Mutations in a minibinder against an HTH hxlR-type domain-containing protein

Target sequence: MIKKPKTDPEGCTGDIRSMQDAIDILSSKWSLLIVHYLITRQGDNNTFKKMEKDIEGISAKMLSKELKNLEINKIVHREVMDTKPVTVQYSVTPYGLETKSVIAALVSWGRKHRGMMFEQ

Starting binder sequence: NKRIEKMIKNLQDALQKLAKEYRKLQRAADEVQKKVDKNGDEKDKRELNDLQRKLRKVKRIMDTYMDKILMLLVAEKGDDDDVEEVIALIAR

Predicted starting complex, target first:
């Protein structure tokens, strides 16, 4: 009979550190909701006013704070668009698009959780 | 608030002019980059560096104006005291 020593299960400590890094960047529910909004509306005229109107429940102060944080972390990019009149528009970056799998996992689990609540 | 709307409009007009200048400089830099890639002339390398410096300067000014527009959009949703405080900050 071979006795196995107790070890860190399957890199659990590494997983926790990696998850903490992601949480430090995407810590509020608004961060991922904003990124999801921009991913699903690529090619739209995503101005600050449009986002504030479309993302229910967010305040202008919170939206401004979250967009600045996402831009600093290179998840979101803003640019001047030659519209009439000229607008400042927000878009997800190629790096920001990599969060799509995180968002999909959250959506999937959220749907399962909602279904579980209805069965009970 | 008509005062905020006018300030945003003025910043948008300035941004439009800066964006046109940025695109013009970017096209010039792209053309000089082709010359540098083809021949490697030191004069062309110096011109490219100068154009890139100008691009960074224009971009910084554009970023400042975009920040000011964002501050005004947030202030538009606040009370009158918030509006005057933001206007004072932008005027500096």
């Amino acid at each position: 009979m071979i006795k196995k020593p107790k070890t860190d299960p399957e890199g659990c400590t590494g997983d926790i550190r990696s998850m903490q890094d992601a949480i430090d960047i995407l810590s509020s529910k608004w961060s991922l909701l904003i990124v999801h909004y921009l991913i699903t509306r690529q090619g739209d005229n995503n101005t600050f006013k449009k986002m504030e109107k479309d993302i229910e429940g967010i305040s202008a102060k919170m939206l401004s704070k979250e967009l600045k944080n996402l831009e600093i972390n290179k998840i979101v990019h803003r640019e001047v668009m030659d519209t009439k009149p000229v607008t400042v528009q927000y878009s997800v970056t190629p790096y920001g698009l990599e969060t799509k799998s995180v968002i999909a996992a959250l959506v999937s689990w959220g749907r399962k959780h909602r279904g579980m609540m209805f069965e009970q | 608030n008509k005062r905020i709307e006018k300030m945003i409009k003025n910043l948008q007009d300035a941004l439009q002019k800066l964006a046109k200048e940025y695109r013009k400089l970017q096209r010039a830099a792209d053309e000089v980059q082709k010359k540098v890639d083809k021949n490697g002339d030191e004069k062309d390398k110096r011109e490219l560096n100068d154009l890139q410096r100008k691009l960074r300067k224009v971009k910084r000014i554009m970023d400042t104006y975009m920040d000011k527009i964002l501050m005004l959009l947030v202030a538009e949703k606040g009370d009158d005291d918030d509006v005057e405080e933001v206007i004072a900050l932008i005027a500096r």

Every structure and outcome here reflects a computed view of the interface, and none was measured at the bench.

The first candidate mutated the binder with glutamate in place of Gln16, lysine in place of Ala19, asparagine in place of Asp67 and threonine in place of Val74. It scored far below its parent, the starting design, and could not be placed reliably on the target. Asparagine lacked the charge of Asp67's salt bridge to target Arg78, and threonine brought a hydroxyl to a nonpolar contact with target Ala60. No single mutation could be blamed.

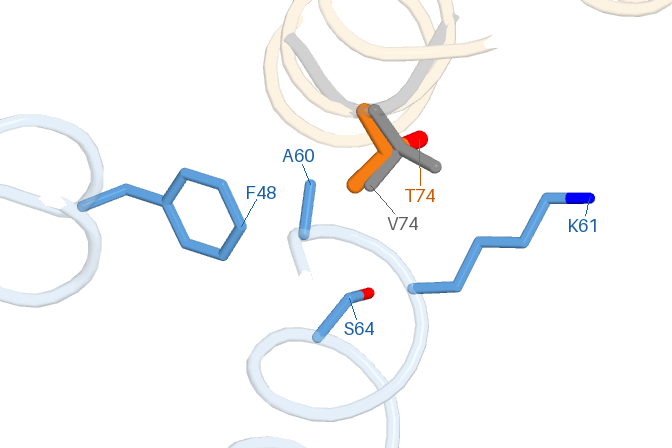
Threonine in place of Val74, overlaid on the parent's pose near Phe48, Ala60, Lys61 and Ser64, with the old side chain gray, the new one orange and target residues blue. These views use one predicted model apiece and draw its polar contacts as dashes; the description keeps to bonds found in a majority of the models.

Next came lysine in place of Arg23, alanine in place of Asp67, isoleucine in place of Leu73 and glutamate in place of Lys77. A large loss was predicted, with no dependable binding mode. Alanine could not pair with target Arg78, and the charge reversal at 77 may have repelled target Glu52.

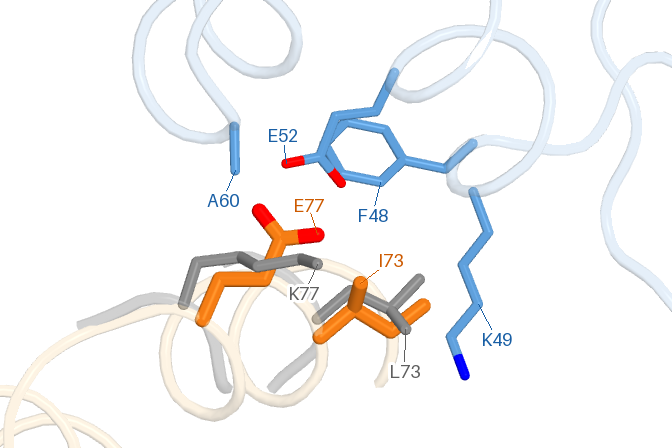
Isoleucine in place of Leu73 and glutamate in place of Lys77, overlaid on the parent's pose near target Phe48, Lys49, Glu52 and Ala60.

The third candidate carried isoleucine in place of Leu15, tyrosine in place of Asp63, tryptophan in place of Met66 and asparagine in place of Lys77. The modelled interface deteriorated sharply, and the binder's position became uncertain. Met66 had nestled among target Arg78, Val80 and Val88, where a rigid tryptophan may not have fitted as a flexible methionine did.

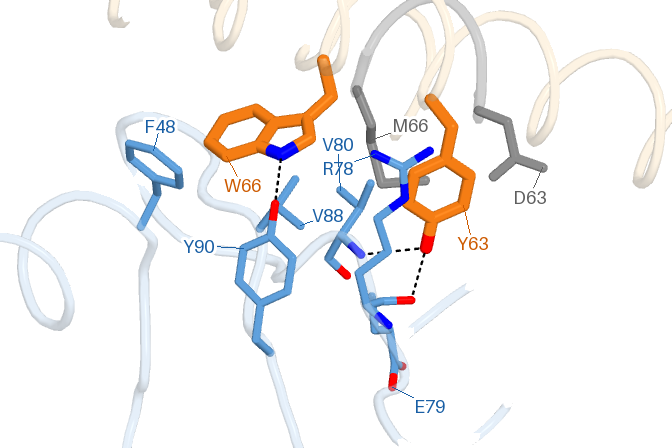
Tryptophan in place of Met66 and tyrosine in place of Asp63, with target Arg78, Val80, Val88 and Tyr90.

Asparagine in place of Gln12, alanine in place of Met62, threonine in place of Asp63 and serine in place of Lys77 gave what was expected to be a much weaker binder. No convincing complex emerged. Gln12 had hydrogen-bonded to the backbone of target Val86, and the shorter asparagine perhaps fell short, though the other mutations may have mattered as much.

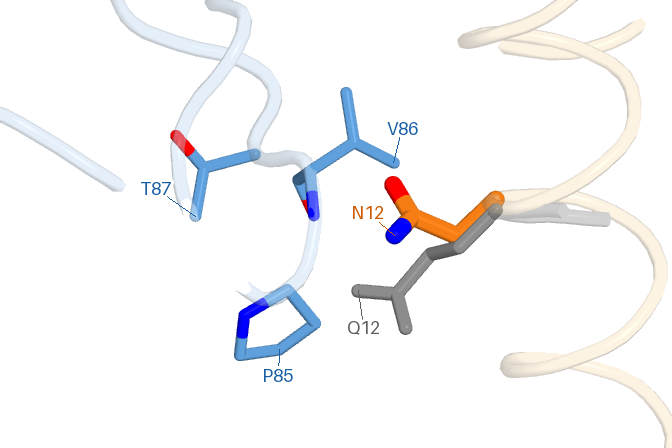
Asparagine in place of Gln12, overlaid on the parent's pose near target Pro85, Val86 and Thr87.

Lysine in place of Asp63, tested alone, was predicted to weaken binding. The backbone hydrogen bond between this second-helix position and target Arg78 gave way to a glancing contact, and binder Ala19 lost touch with target Val80. A positive charge beside the arginine probably nudged the binder out of position.

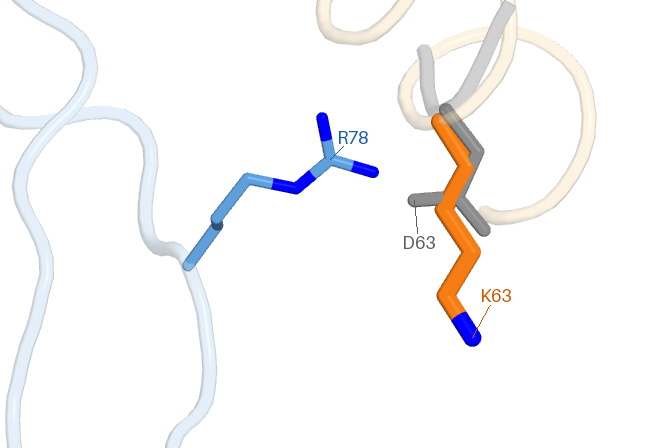
Lysine in place of Asp63, beside target Arg78.

The next candidate combined methionine in place of Leu15, glutamate in place of both Met62 and Asp67, and tyrosine in place of Glu76. It scored far below the parent, with its docking unresolved. Position 67 stayed acidic but grew longer, while position 62 set a charge beside nonpolar target Val80. Either could have hurt.

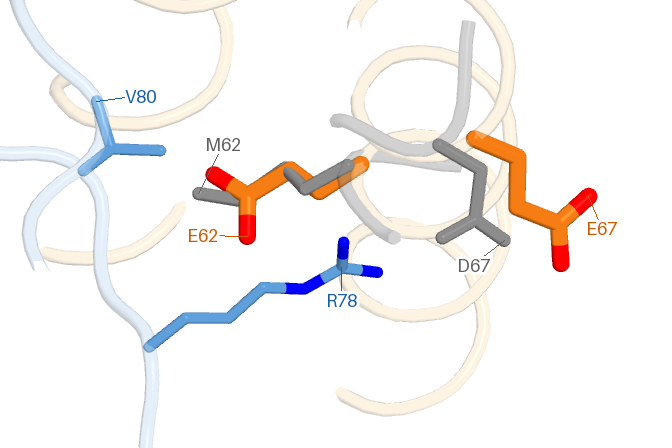
Glutamate in place of Asp67 and Met62, overlaid on the parent's pose near target Arg78 and Val80.

With alanine in place of Gln16, phenylalanine in place of Met62, valine in place of Leu70 and aspartate in place of Glu76, the predicted loss was large. The binder again found no reliable seat. Gln16 had rested against target Val86, and Leu70 against target Phe48, Ser64 and Lys68, so shortening both may have left gaps.

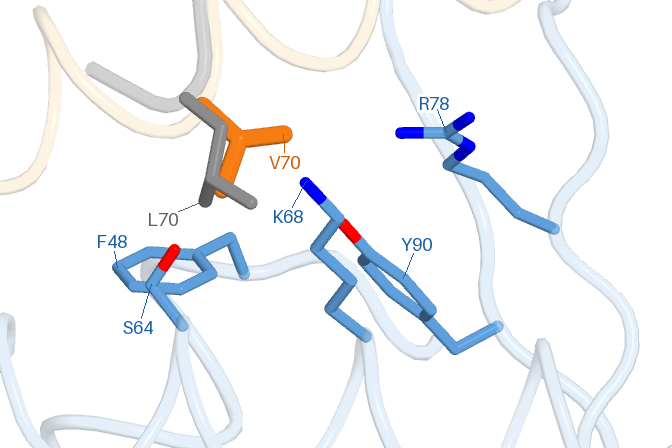
Valine in place of Leu70, among target Phe48, Ser64, Lys68, Arg78 and Tyr90.

Leucine in place of Ala19, on the binder's first helix, was predicted to strengthen binding. Alanine had met target Val80, whereas leucine lay against Asp82 in the adjoining loop. Binder Gln12 also gained contact with target Pro85, and Arg23 settled against Asp82, already its salt-bridge partner. The larger side chain seemed to fill space between helix and loop. This candidate became the parent.

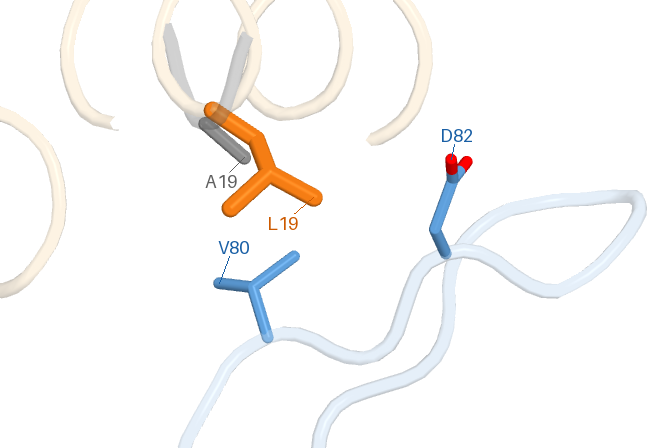
Leucine in place of Ala19, with target Val80 and Asp82.

With tryptophan in place of Leu70, the modelled interface deteriorated severely. The ring kept target Phe48 and Lys68, gave up Ser64, reached Leu67 and Arg78, and hydrogen-bonded to Tyr90. Far along the interface, however, binder Gln12 lost target Pro85. The new contacts did not account for the result, though the bulky ring may have shifted the whole binder.

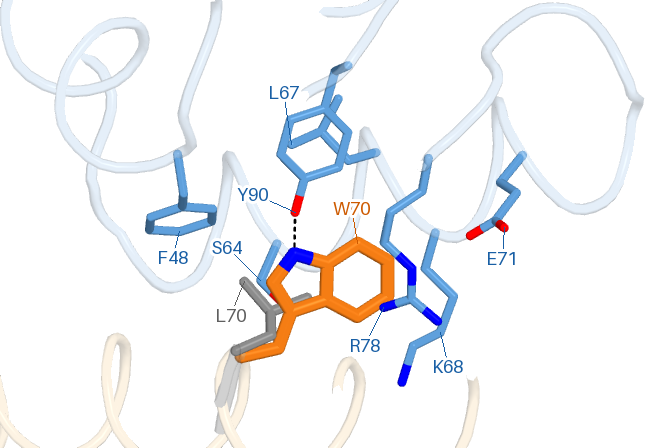
Tryptophan in place of Leu70, among target Phe48, Leu67, Lys68, Arg78 and Tyr90.

The following candidate had leucine in place of Met7, arginine in place of both Tyr22 and Lys59, and methionine in place of Ile69. It brought a predicted gain. Neither Tyr22 nor Lys59 had engaged the target steadily, but both arginines formed salt bridges with target Glu79, and Arg59 also hydrogen-bonded to the backbone of target Arg78.

These bonds plausibly outweighed the like charges now close together, binder Arg59 by target Arg78 and binder Asp63 by target Glu71. Position 7 stayed off the interface and position 69 still just grazed target Val88. No mutation was isolated, and all four passed into the new parent.

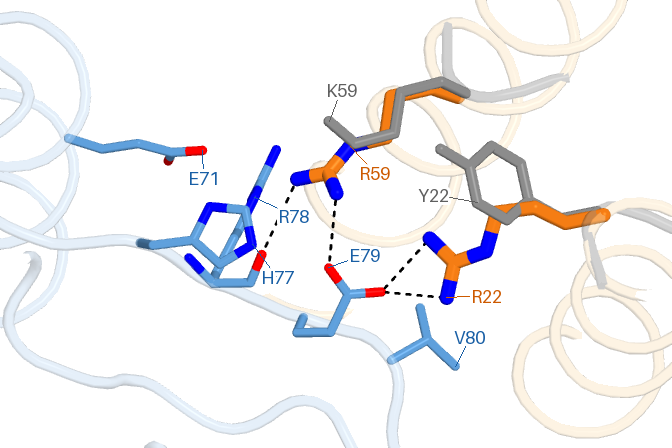
Arginine in place of Lys59 and Tyr22, with target Glu71, Arg78 and Glu79.

Glutamate in place of Leu70 scored about level with the parent. It kept leucine's contacts with target Phe48 and Ser64 and added hydrogen bonds to Ser64 and Tyr90, while binder Lys77 lost its salt bridge to target Glu52. The site apparently tolerated a charge on a side chain of similar size, given polar partners nearby. Leucine was retained.

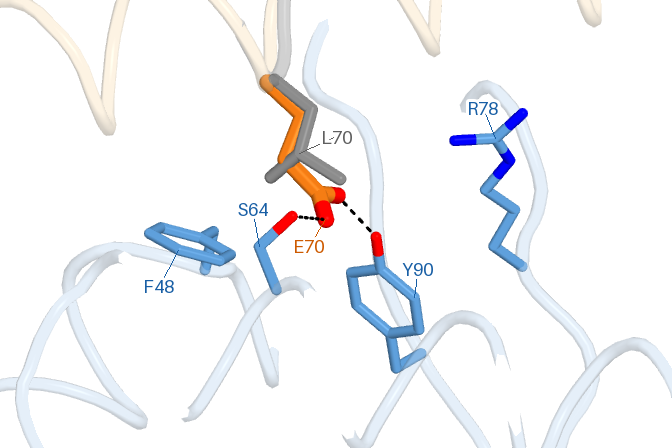
Glutamate in place of Leu70, with target Phe48, Ser64, Arg78 and Tyr90.

Histidine in place of Gln12, glutamate in place of Gln16, glutamine in place of Arg23 and aspartate in place of Glu76 were together predicted to weaken binding. Glu16 still leaned on target Val86, but His12 lost the hydrogen bond to that residue's backbone and the contact with Pro85. Neutral Gln23 gave up the salt bridge to target Asp82, and the shorter Asp76 no longer paired with target Lys49. These losses probably added up.

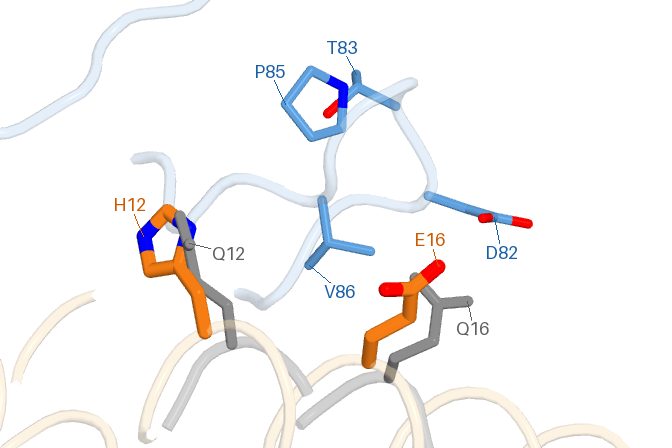
Glutamate in place of Gln16 and histidine in place of Gln12, beside target Asp82, Pro85 and Val86.

Another candidate took glutamate in place of Gln12, leucine in place of Asp67, isoleucine in place of Leu70 and histidine in place of Leu73. It was expected to be a far weaker binder, and its placement was unreliable. Leucine offered target Arg78 no countercharge, Glu12 lacked glutamine's hydrogen-bond donor, and both leucines against target Phe48 had been replaced. Their separate effects remained unknown.

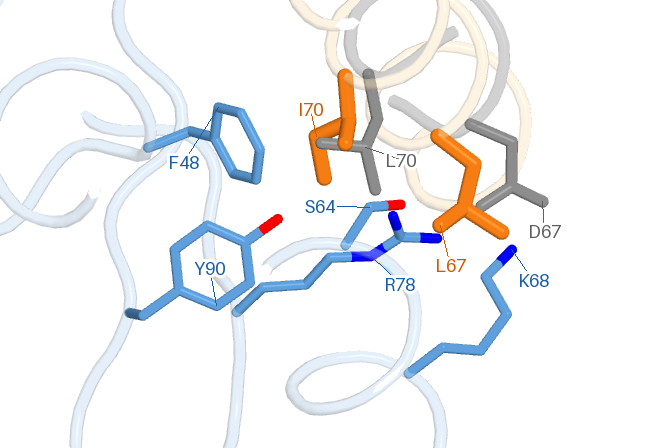
Isoleucine in place of Leu70 and leucine in place of Asp67, overlaid on the parent's pose near target Phe48, Ser64 and Arg78.

Alanine in place of both Gln12 and Leu19, aspartate in place of Arg59 and glutamate in place of Leu70 scored below the parent. Both alanines only skimmed the target, Asp59 disengaged, and binder Arg22 and Arg23 lost their salt bridges to target Glu79 and Asp82. Glu70 added a salt bridge to target Arg78 and had been neutral in effect alone, so the other mutations were the likelier cause.

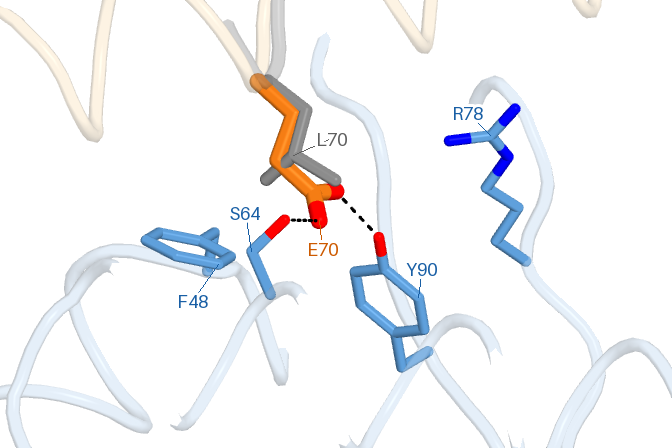
Glutamate in place of Leu70, among target Phe48, Ser64, Arg78 and Tyr90.

Then came tyrosine in place of both Arg22 and Glu76, with phenylalanine in place of both Met62 and Lys77. The modelled interface deteriorated greatly, leaving no trustworthy arrangement. The aromatic rings could not reproduce the parent's salt bridges to target Glu79, Lys49 and Glu52, and Phe62 may have crowded target Val80.

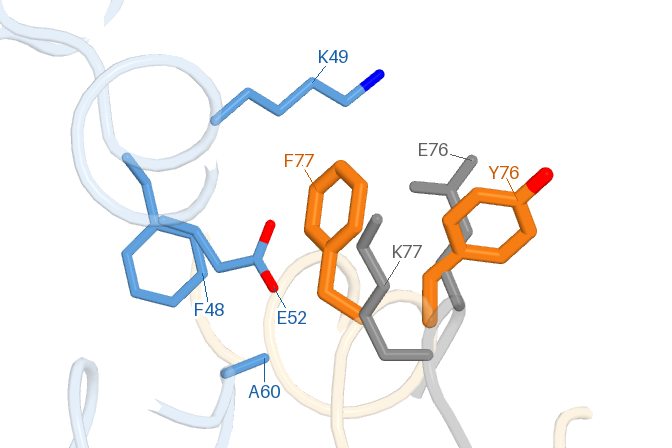
Phenylalanine in place of Lys77 and tyrosine in place of Glu76, overlaid on the parent's pose near target Phe48, Lys49 and Glu52.

A candidate with alanine in place of both Leu19 and Glu21, glutamate in place of Lys34 and lysine in place of Arg59 showed a predicted loss. Positions 21 and 34 were away from the interface before and after. Ala19 left target Asp82, and binder Arg23 again lost its salt bridge there. Lys59 kept the charge but held neither Glu79 nor the Arg78 backbone on the target, suggesting that arginine's reach and broad hydrogen-bonding group mattered.

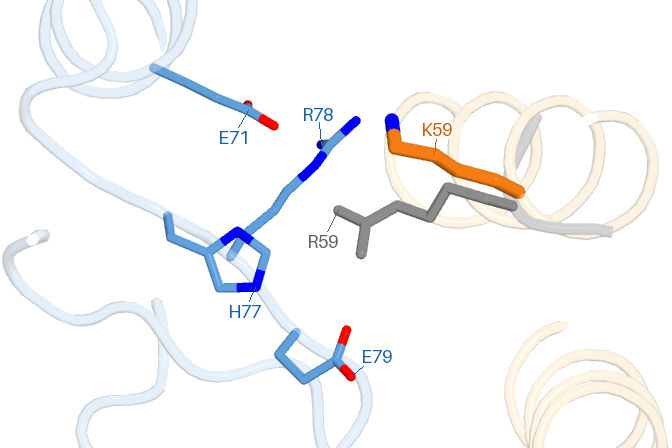
Lysine in place of Arg59, near target Glu71, His77, Arg78 and Glu79.

Glutamate in place of Gly78, in a binder loop, left predicted binding essentially unchanged. Glycine had made no lasting contact, and glutamate merely brushed target Lys61, apparently too loosely for their opposite charges to help. It was not kept.

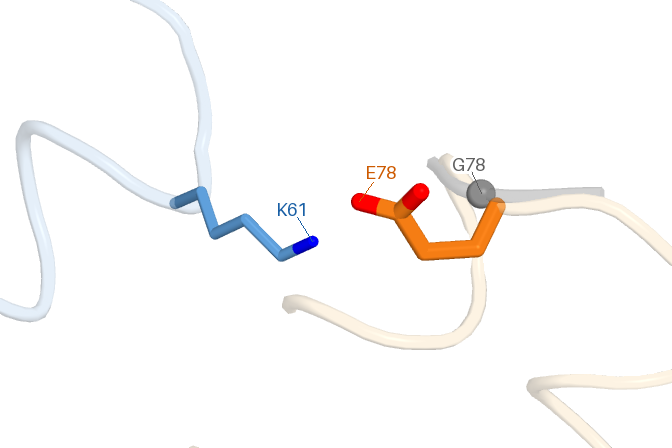
Glutamate in place of Gly78, near target Lys61.

Alanine in place of Met71 scored on a par with the parent. Although this position lay in the second helix beside Leu70, neither side chain engaged the target steadily. Methionine stayed.

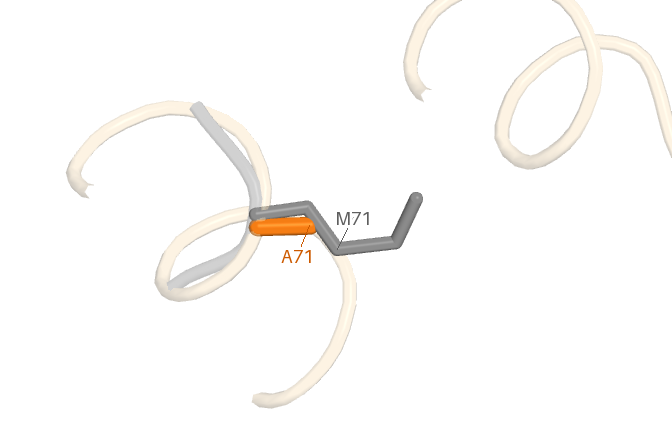
Alanine in place of Met71, with no target residue close enough to be drawn.

The best design overall was therefore the last parent, carrying Leu7, Leu19, Arg22, Arg59 and Met69. It scored above the starting design, and its interface was modelled with confidence.

Final binder sequence: NKRIEKLIKNLQDALQKLLKERRKLQRAADEVQKKVDKNGDEKDKRELNDLQRKLRKVRRIMDTYMDKMLMLLVAEKGDDDDVEEVIALIAR

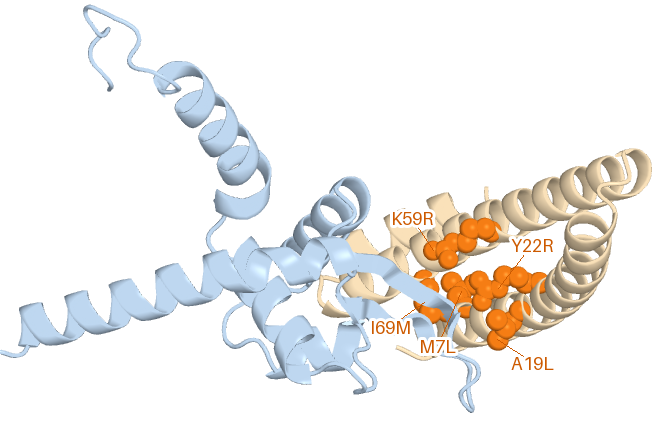
The final complex, with the target pale blue, the binder pale orange and side chains that differ from the start as orange spheres.

The predictions favored a binder that spanned the target's strands, their connecting loop and the nearby helices. Along the strands and loop, they favored flexible, nonpolar side chains against target Val80 and Val88 (binder Leu15, Met62 and Met66), leucine at 19 against Asp82, and glutamines at 12 and 16 beside Val86, the first bonding to its backbone. Against target Phe48 they favored medium-sized residues (binder Leu70, Leu73 and Val74), with glutamate tolerated at 70.

They also favored complementary charges: binder Arg22 and Arg59 for target Glu79, Arg23 for Asp82, Asp63 and Asp67 for Arg78, Glu76 for Lys49, and Lys77 for Glu52. The clearest things to avoid were lysine at 63 and tryptophan at 70. Removing salt bridges or shortening contact residues also went with predicted losses, but that evidence, like the support for most of these positions, came from mutations made in groups.